Nanobody variants against a Rhizobium mRNA interferase toxin

The target was the motility quorum-sensing regulator/GCU-specific mRNA interferase toxin from a Rhizobium species.

Target sequence: MEKQRPTYDLEAIKLALGSVGTLAMTTSALRDALALGFDRGGIVETIAGMDRRMFYKSMTTFADHRVWQDVYHVPARGMVLYVKFQADVVTEFTVMAFKEK

Starting nanobody (numbered sequentially, like the target): QVQLQESGGGLVQPGGSLRLSCAASGSISSVNLMGWYRQAPGKQREPVAISTSRGRTYYAEPVKGRFTISRDNAQNKVYLQMNSLKPEDTAVYYCWLLDPASGRQSWGQGTQVTVSS

Predicted complex (target, then binder):
């Protein structure tokens, strides 16, 4: 399913993911970010610079996903990033993707 | 389908303390996020503190070390202990709940906190 309104307040995302110590990412999202040259500090800085106009869509997937995910297209370092977030049923705000669009 | 009721706001001197309470009622998922936002005059509403149902907490930088969020999951309540209050903390404080499975947010009506001598 998809919708054109954010599920999560961007300021809540920025608060939750606002330091290296609170940054939560999937292994694949972190690997992709590192391959693009972003360390954890660079990821946090990129998230801190996001605004609502960068929102692309909110979505769920068919298999095993029961939580909405918010997708942003984020200009950074001469590229446009696909950055995806969720707060799942068990844990915390998590960066689910951080890759070139 | 979720109702949130705040209490505990008021007028306090700088350096003082207040404890805000929020009771949630209605159809509340066992897994949720609860927290507190605030809105000062002429400013946008901003998150202050968030707690997950598993006890992870997040704080805005200006309140770290002074404010403590806690929750009672059995009674669906969330609390904000505010210590060392400053005039800059003056705002309407709103209780907030997010159900990540439905994507629905719920807001309380707000409680005024005024820090002034």
């Amino acid at each position: 399913m998809e919708k054109q309104r954010p599920t999560y307040d961007l300021e809540a995302i920025k608060l939750a993911l606002g330091s290296v110590g609170t940054l939560a990412m999937t292994t694949s999202a972190l690997r992709d970010a590192l391959a693009l040259g972003f360390d954890r500090g660079g990821i946090v800085e990129t998230i801190a610079g996001m605004d609502r106009r960068m929102f692309y869509k909110s979505m769920t997937t068919f298999a095993d996903h029961r939580v909405w995910q918010d997708v942003y297209h984020v200009p950074a370092r001469g590229m446009v990033l696909y950055v995806k977030f969720q707060a799942d049923v068990v844990t915390e705000f998590t960066v689910m993707a951080f890759k070139e669009k | 389908q979720v109702q949130l009721q705040e209490s505990g706001g008021g007028l306090v001197q700088p350096g003082g303390s207040l404890r805000l309470s929020c009771a949630a009622s209605g159809s509340i998922s066992s897994v949720n996020l609860m927290g507190w936002y605030r809105q000062a005059p002429g400013k946008q509403r901003e998150p202050v503190a968030i707690s997950t149902s598993r006890g992870r907490t997040y704080y805005a930088e200006p309140v770290k070390g002074r404010f403590t969020i806690s929750r009672d999951n059995a009674q669906n309540k969330v609390y904000l202990q505010m210590n060392s209050l400053k005039p800059e903390d003056t705002a309407v404080y709103y209780c907030w709940l997010l159900d990540p499975a439905s994507g629905r947010q719920s807001w309380g009506q707000g409680t005024q906190v005024t820090v002034s001598s």

All structures here were computed, and every binding effect is a prediction drawn from them, not a measurement.

The first variant, V to E at position 31, I to M at position 50 and G to P at position 103, was predicted to enhance affinity and became the running best. In CDR2, I50 had rested on target A12, while the longer, flexible M50 also reached L15 and A16. P103 in CDR3 settled against target T7 and W68, which glycine had only grazed, and E31 in CDR1 loosened the contact with target V89. Broader nonpolar contact may have helped, but no mutation was tested alone.

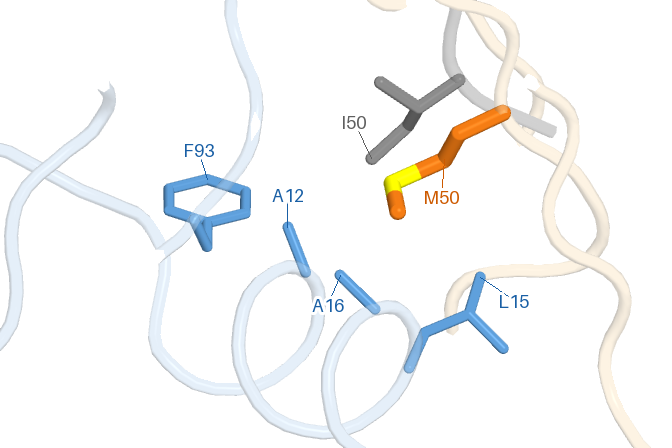
I to M at position 50 beside target A12, L15, A16 and F93, with the old side chain gray, the new one orange and target residues blue. Each close-up shows one of several predicted models, with close polar atoms joined by dashes; the text counts only contacts that most of the models share.

With E to D at position 31 and Y to D at position 58, predicted binding appeared enhanced, and both were carried forward. D31 restored contact with target V89. In CDR2, Y58 had lain across target L15, A16 and T22, whereas D58 sat against E92 despite their shared negative charge. Binder L33 and M50 also gained contact with target E92, so the smaller residue may have let its neighbors fit more closely.

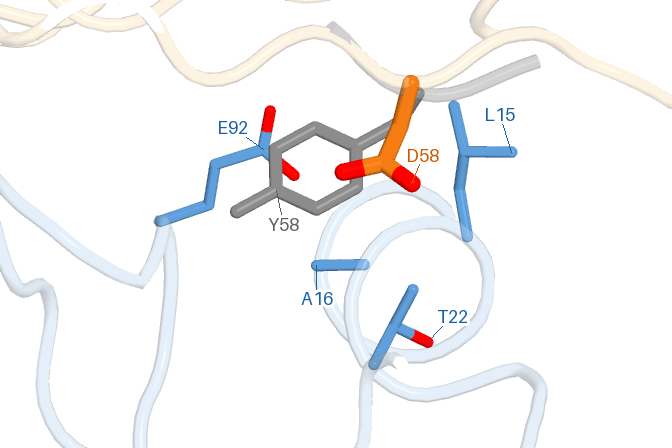
Y to D at position 58, with target L15, A16, T22 and E92.

The mutant with S to I at position 53 and R to K at position 54 looked like a step backward in the models and was dropped. S53 had brushed target V89, but I53 found no stable partner. K54 only skimmed V89 and V90, where arginine had rested on V89, and binder L33 lost V89 too. Weaker cover of this hydrophobic target loop was a plausible cause.

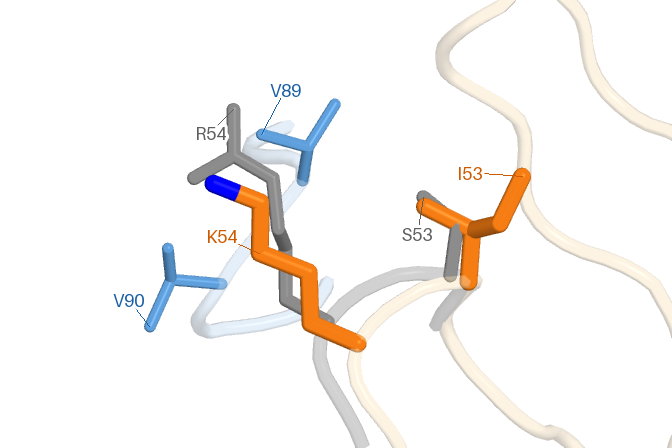
S to I at position 53 and R to K at position 54, with target V89 and V90.

Variant R to V at position 56 was predicted to lower affinity and was set aside. R56 in CDR2 had formed a salt bridge with target E92 and hydrogen bonds to the backbone of A16 and T91. Valine touched target V90 and E92 but could make neither kind of bond, which probably explained the loss.

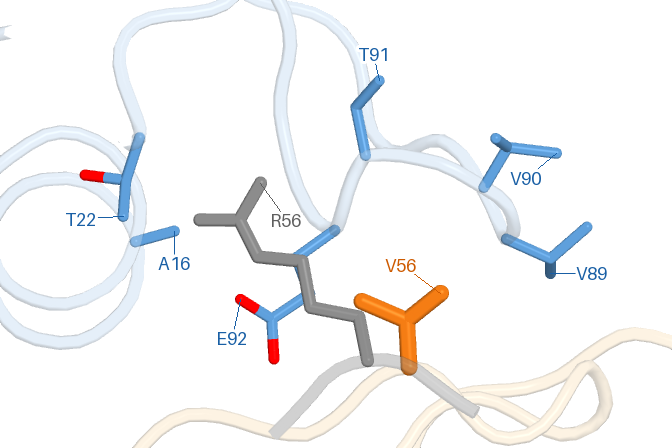
R to V at position 56, with target A16, T91, E92 and nearby residues.

In the presence of M to I at position 50 and D to Y at position 58, modeled binding appeared greatly diminished, so neither was kept. I50 held target A12 and L15 but lacked methionine's reach to A16 and E92. Y58 returned to target L15 and A16, while binder T52 lost its hydrogen bond to the V89 backbone.

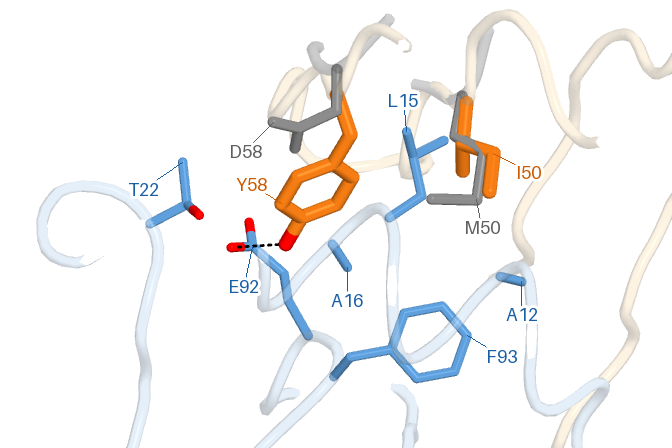
M to I at position 50 and D to Y at position 58, with target A12, L15, A16 and E92.

The mutant with S to H at position 51 and D to M at position 58 looked like a large predicted setback and was discarded. S51 had lightly touched target E92, and D58 had lain against it. The new complex could not be modeled reliably, so contacts offered no explanation.

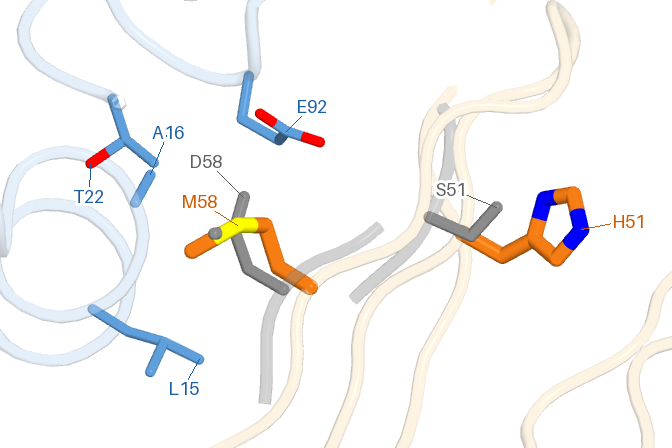
S to H at position 51 and D to M at position 58, with target L15, A16, T22 and E92.

Variant D to Y at position 58, alone, was computed to lower affinity sharply and was not kept. Tyrosine again lay on target L15 and A16, while binder L33 and M50 lost E92 and L33 also lost V89. The ring seemed to gain its own contacts at its neighbors' expense.

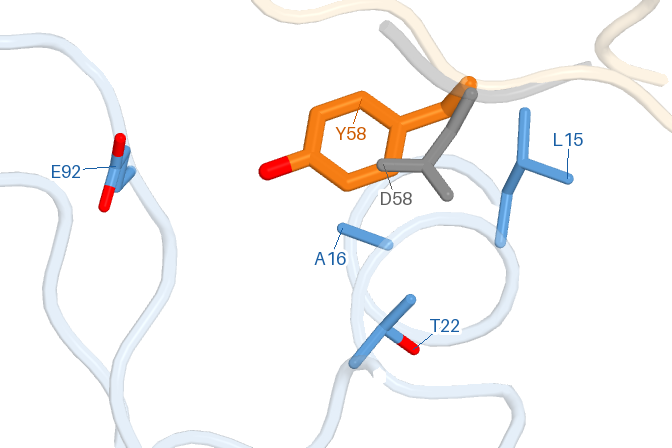
D to Y at position 58, with target L15, A16, T22 and E92.

With S to E at position 53, R to L at position 54 and A to T at position 101, predicted binding appeared much diminished, and the running best stood. S53 and R54 had bordered target V89, and A101 in CDR3 had grazed R66. No dependable binding arrangement emerged, leaving the cause unresolved.

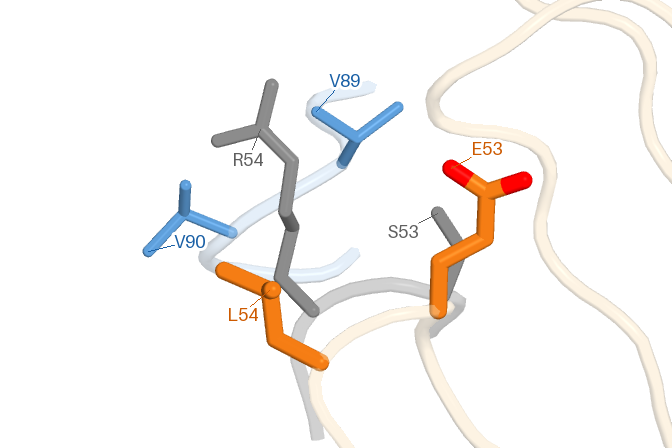
S to E at position 53 and R to L at position 54, laid onto the earlier pose, with target V89 and V90.

The P to L mutant at position 100 looked like an improvement in the models and became the running best. Proline in CDR3 had contacted target V89, and leucine covered both D88 and V89. Its longer nonpolar side chain presumably suited this loop, even though binder L33 let go of V89.

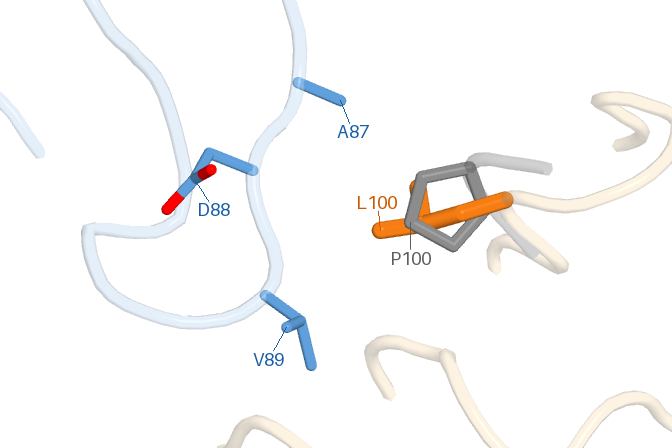
P to L at position 100, with target A87, D88 and V89.

Variant D to Y at position 58, now alongside L100, was predicted to be strongly affinity-lowering and was dropped. Tyrosine contacted target L15 and A16 and even hydrogen-bonded to E92. However, binder M50 lost E92 and T52 lost its hold on V89, again suggesting that the ring disturbed the surrounding fit.

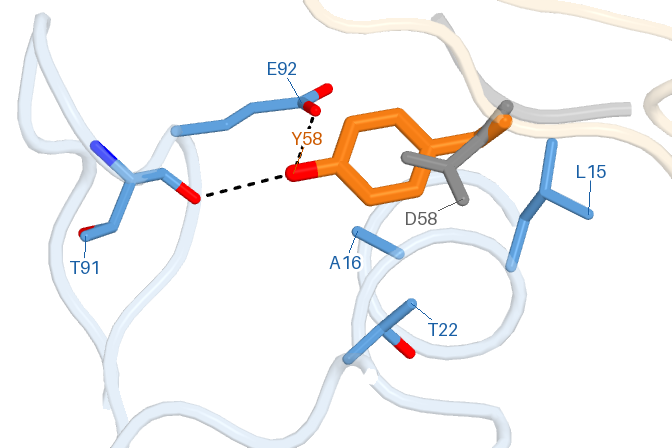
D to Y at position 58, with target L15, A16, T91 and E92.

In the presence of T to S at position 52 and R to K at position 56, computed binding appeared enhanced, and both entered the running best. S52 kept the hydrogen bond to the target V89 backbone and added one from its own backbone to E92. K56 retained the salt bridge to target E92 and the bond to A16, though not the bond to T91. Binder D58 shifted onto target L15, staying near E92. The pair may have fitted better around that glutamate.

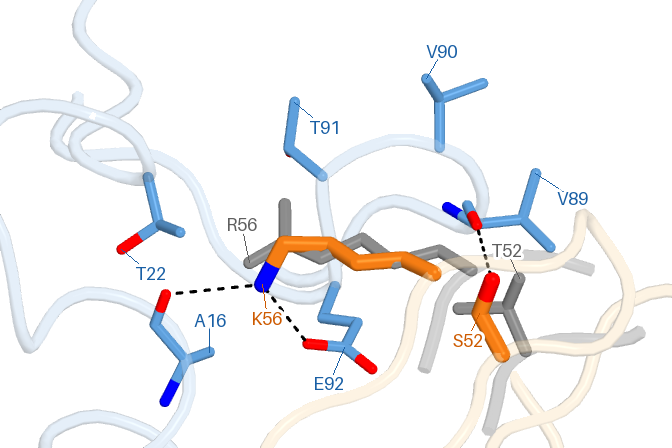
T to S at position 52 and R to K at position 56, with target A16, V89, T91 and E92.

The mutant with L to R at position 98 and S to T at position 102 looked like a major step backward by prediction and was discarded. In CDR3, L98 had nestled against target Y8 and F93, while S102 had only brushed R66. A charge may have been unwelcome in that aromatic patch, but no reliable model supported this reading.

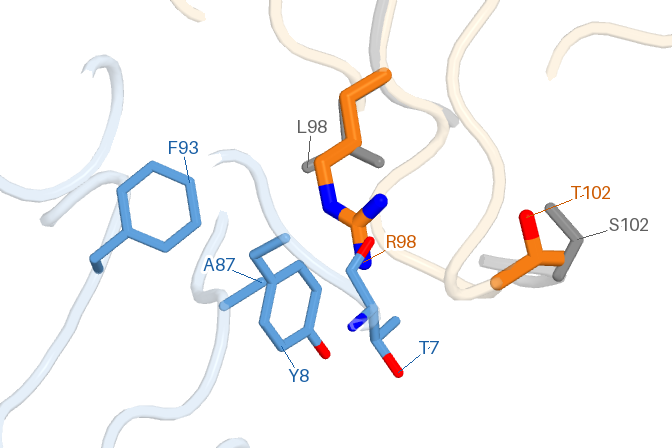
L to R at position 98 and S to T at position 102, laid onto the earlier pose, with target T7, Y8, A87 and F93.

The variant with R to V at position 54 and D to V at position 58 was predicted to preserve affinity, leaving the running best unchanged. V54 kept target V89 but not V90. V58 touched target L15 and A16 and removed the like-charge pairing with E92, but hydrogen bonds from binder S52 to E92 and K56 to A16 disappeared. Gains and losses perhaps canceled.

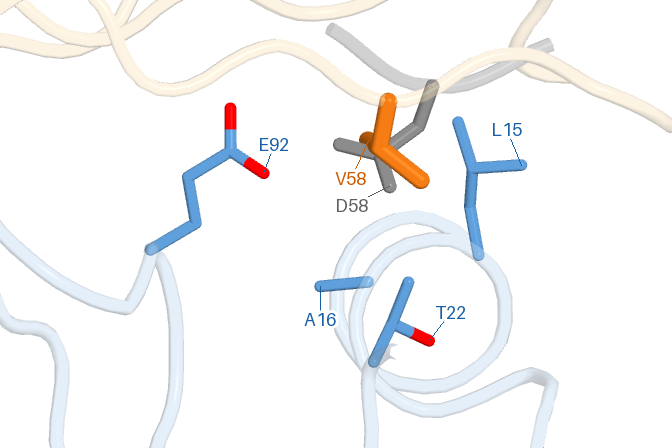
D to V at position 58, with target L15, A16, T22 and E92.

With L to F at position 33 and K to D at position 56, modeled binding appeared greatly diminished, and neither was retained. F33 in CDR1 kept target E92 but lost leucine's contact with F93. D56 replaced the salt bridge with a negative charge beside target E92, and binder M50 and S52 lost that residue. Repulsion was a likely contributor.

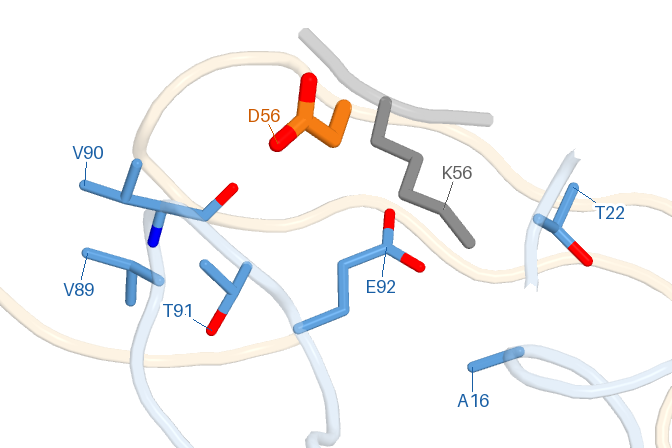
K to D at position 56, with target A16, T91, E92 and nearby residues.

The mutant with K to W at position 56 and D to W at position 58 looked far worse in prediction and was dropped. It gave no trustworthy model. Tryptophan could not replace lysine's salt bridge to target E92, and two bulky rings may have crowded the space near L15.

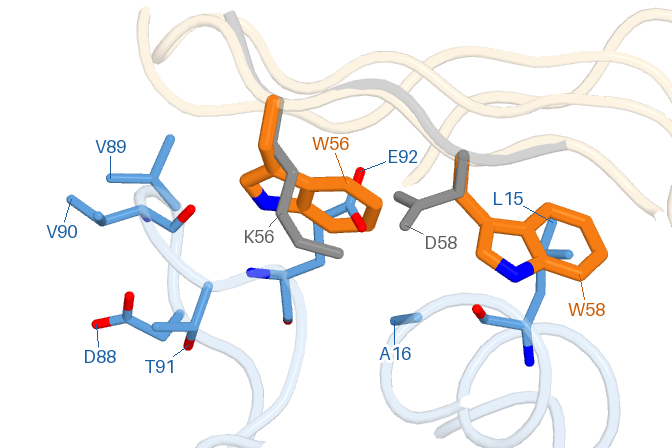
K to W at position 56 and D to W at position 58, laid onto the earlier pose, with target L15, A16 and E92.

The variant with S to P at position 52 and L to A at position 100 was computed to lower affinity severely and was set aside. The nanobody docked differently, with P52 skimming target T27, L30 and R40, and A100 against G37 and D39. Proline lacks serine's hydrogen-bond donors and alanine lacks leucine's reach, so both may have weakened the hold on the target's V89 loop.

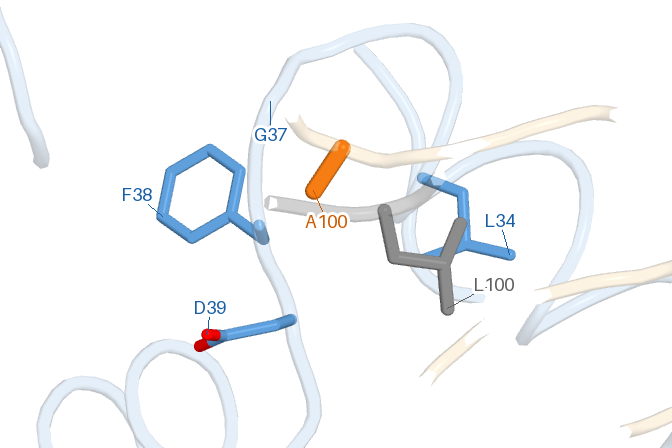
L to A at position 100, with the old binder laid onto the new pose beside target L34, G37, F38 and D39.

In the presence of S to E at position 51 and S to D at position 102, predicted binding appeared essentially unaffected, and the running best stayed. E51 grazed target E92 as serine had, and D102 lost a faint contact with R66. Both positions seemed peripheral.

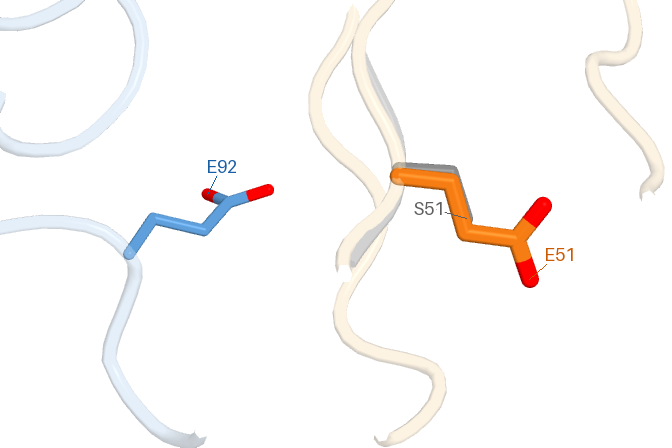
S to E at position 51, with target E92.

The mutant with M to H at position 50 and W to G at position 96 looked like a large step backward in the models and was not kept. H50 held target A12 and L15 but lost A16 and E92, and glycine removed tryptophan's contact with A12. Hydrogen bonds from binder Y37 to target D9 and S52 to V89 also vanished. Less nonpolar cover of the target helix may have loosened the wider interface.

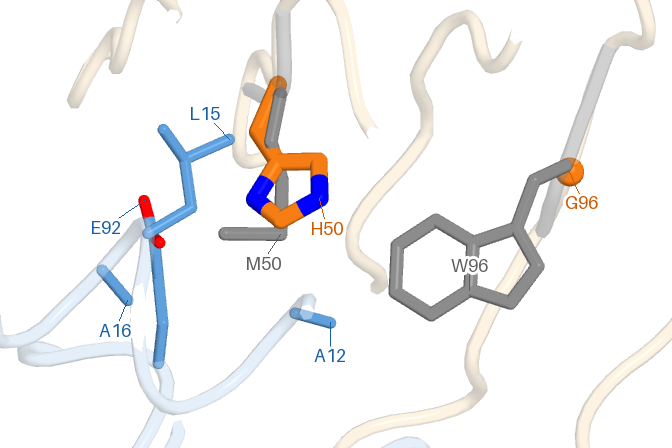
M to H at position 50 and W to G at position 96, with target A12, L15, A16 and E92.

The best design overall carried D31, M50, S52, K56, D58, L100 and P103. It was predicted to bind far better than the start, with a confidently modeled interface.

Final sequence: QVQLQESGGGLVQPGGSLRLSCAASGSISSDNLMGWYRQAPGKQREPVAMSSSRGKTDYAEPVKGRFTISRDNAQNKVYLQMNSLKPEDTAVYYCWLLDLASPRQSWGQGTQVTVSS

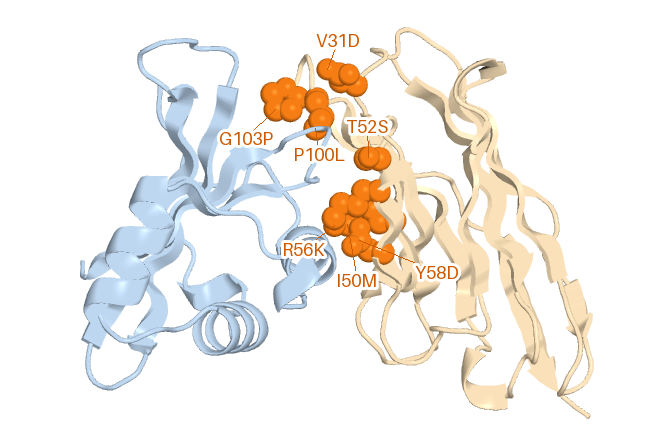
The whole final complex, with the target pale blue, the binder pale orange and side chains that differ from the start as orange spheres.

The predictions favored nonpolar cover of the target helix at A12, L15 and A16, supplied by a flexible methionine at binder position 50 with help from W96 and framework P47. Around target V89 to E92, they favored a long, positive side chain at binder position 56, a small hydrogen-bonding residue at 52 and leucine at 100. Binder L33 and L98 against target F93, P103 against T7, Y8 and W68, and the framework Y37 hydrogen bond to D9 completed the core, though none was tested alone.

Binder position 58 did best with a small side chain, aspartate or, in one paired variant, valine. Tyrosine there and valine at 56 were the clearest things to avoid. Variants with an acid or tryptophan at 56, proline at 52, arginine at 98, or histidine at 50 with glycine at 96 also fared badly in prediction, although each contained more than one mutation.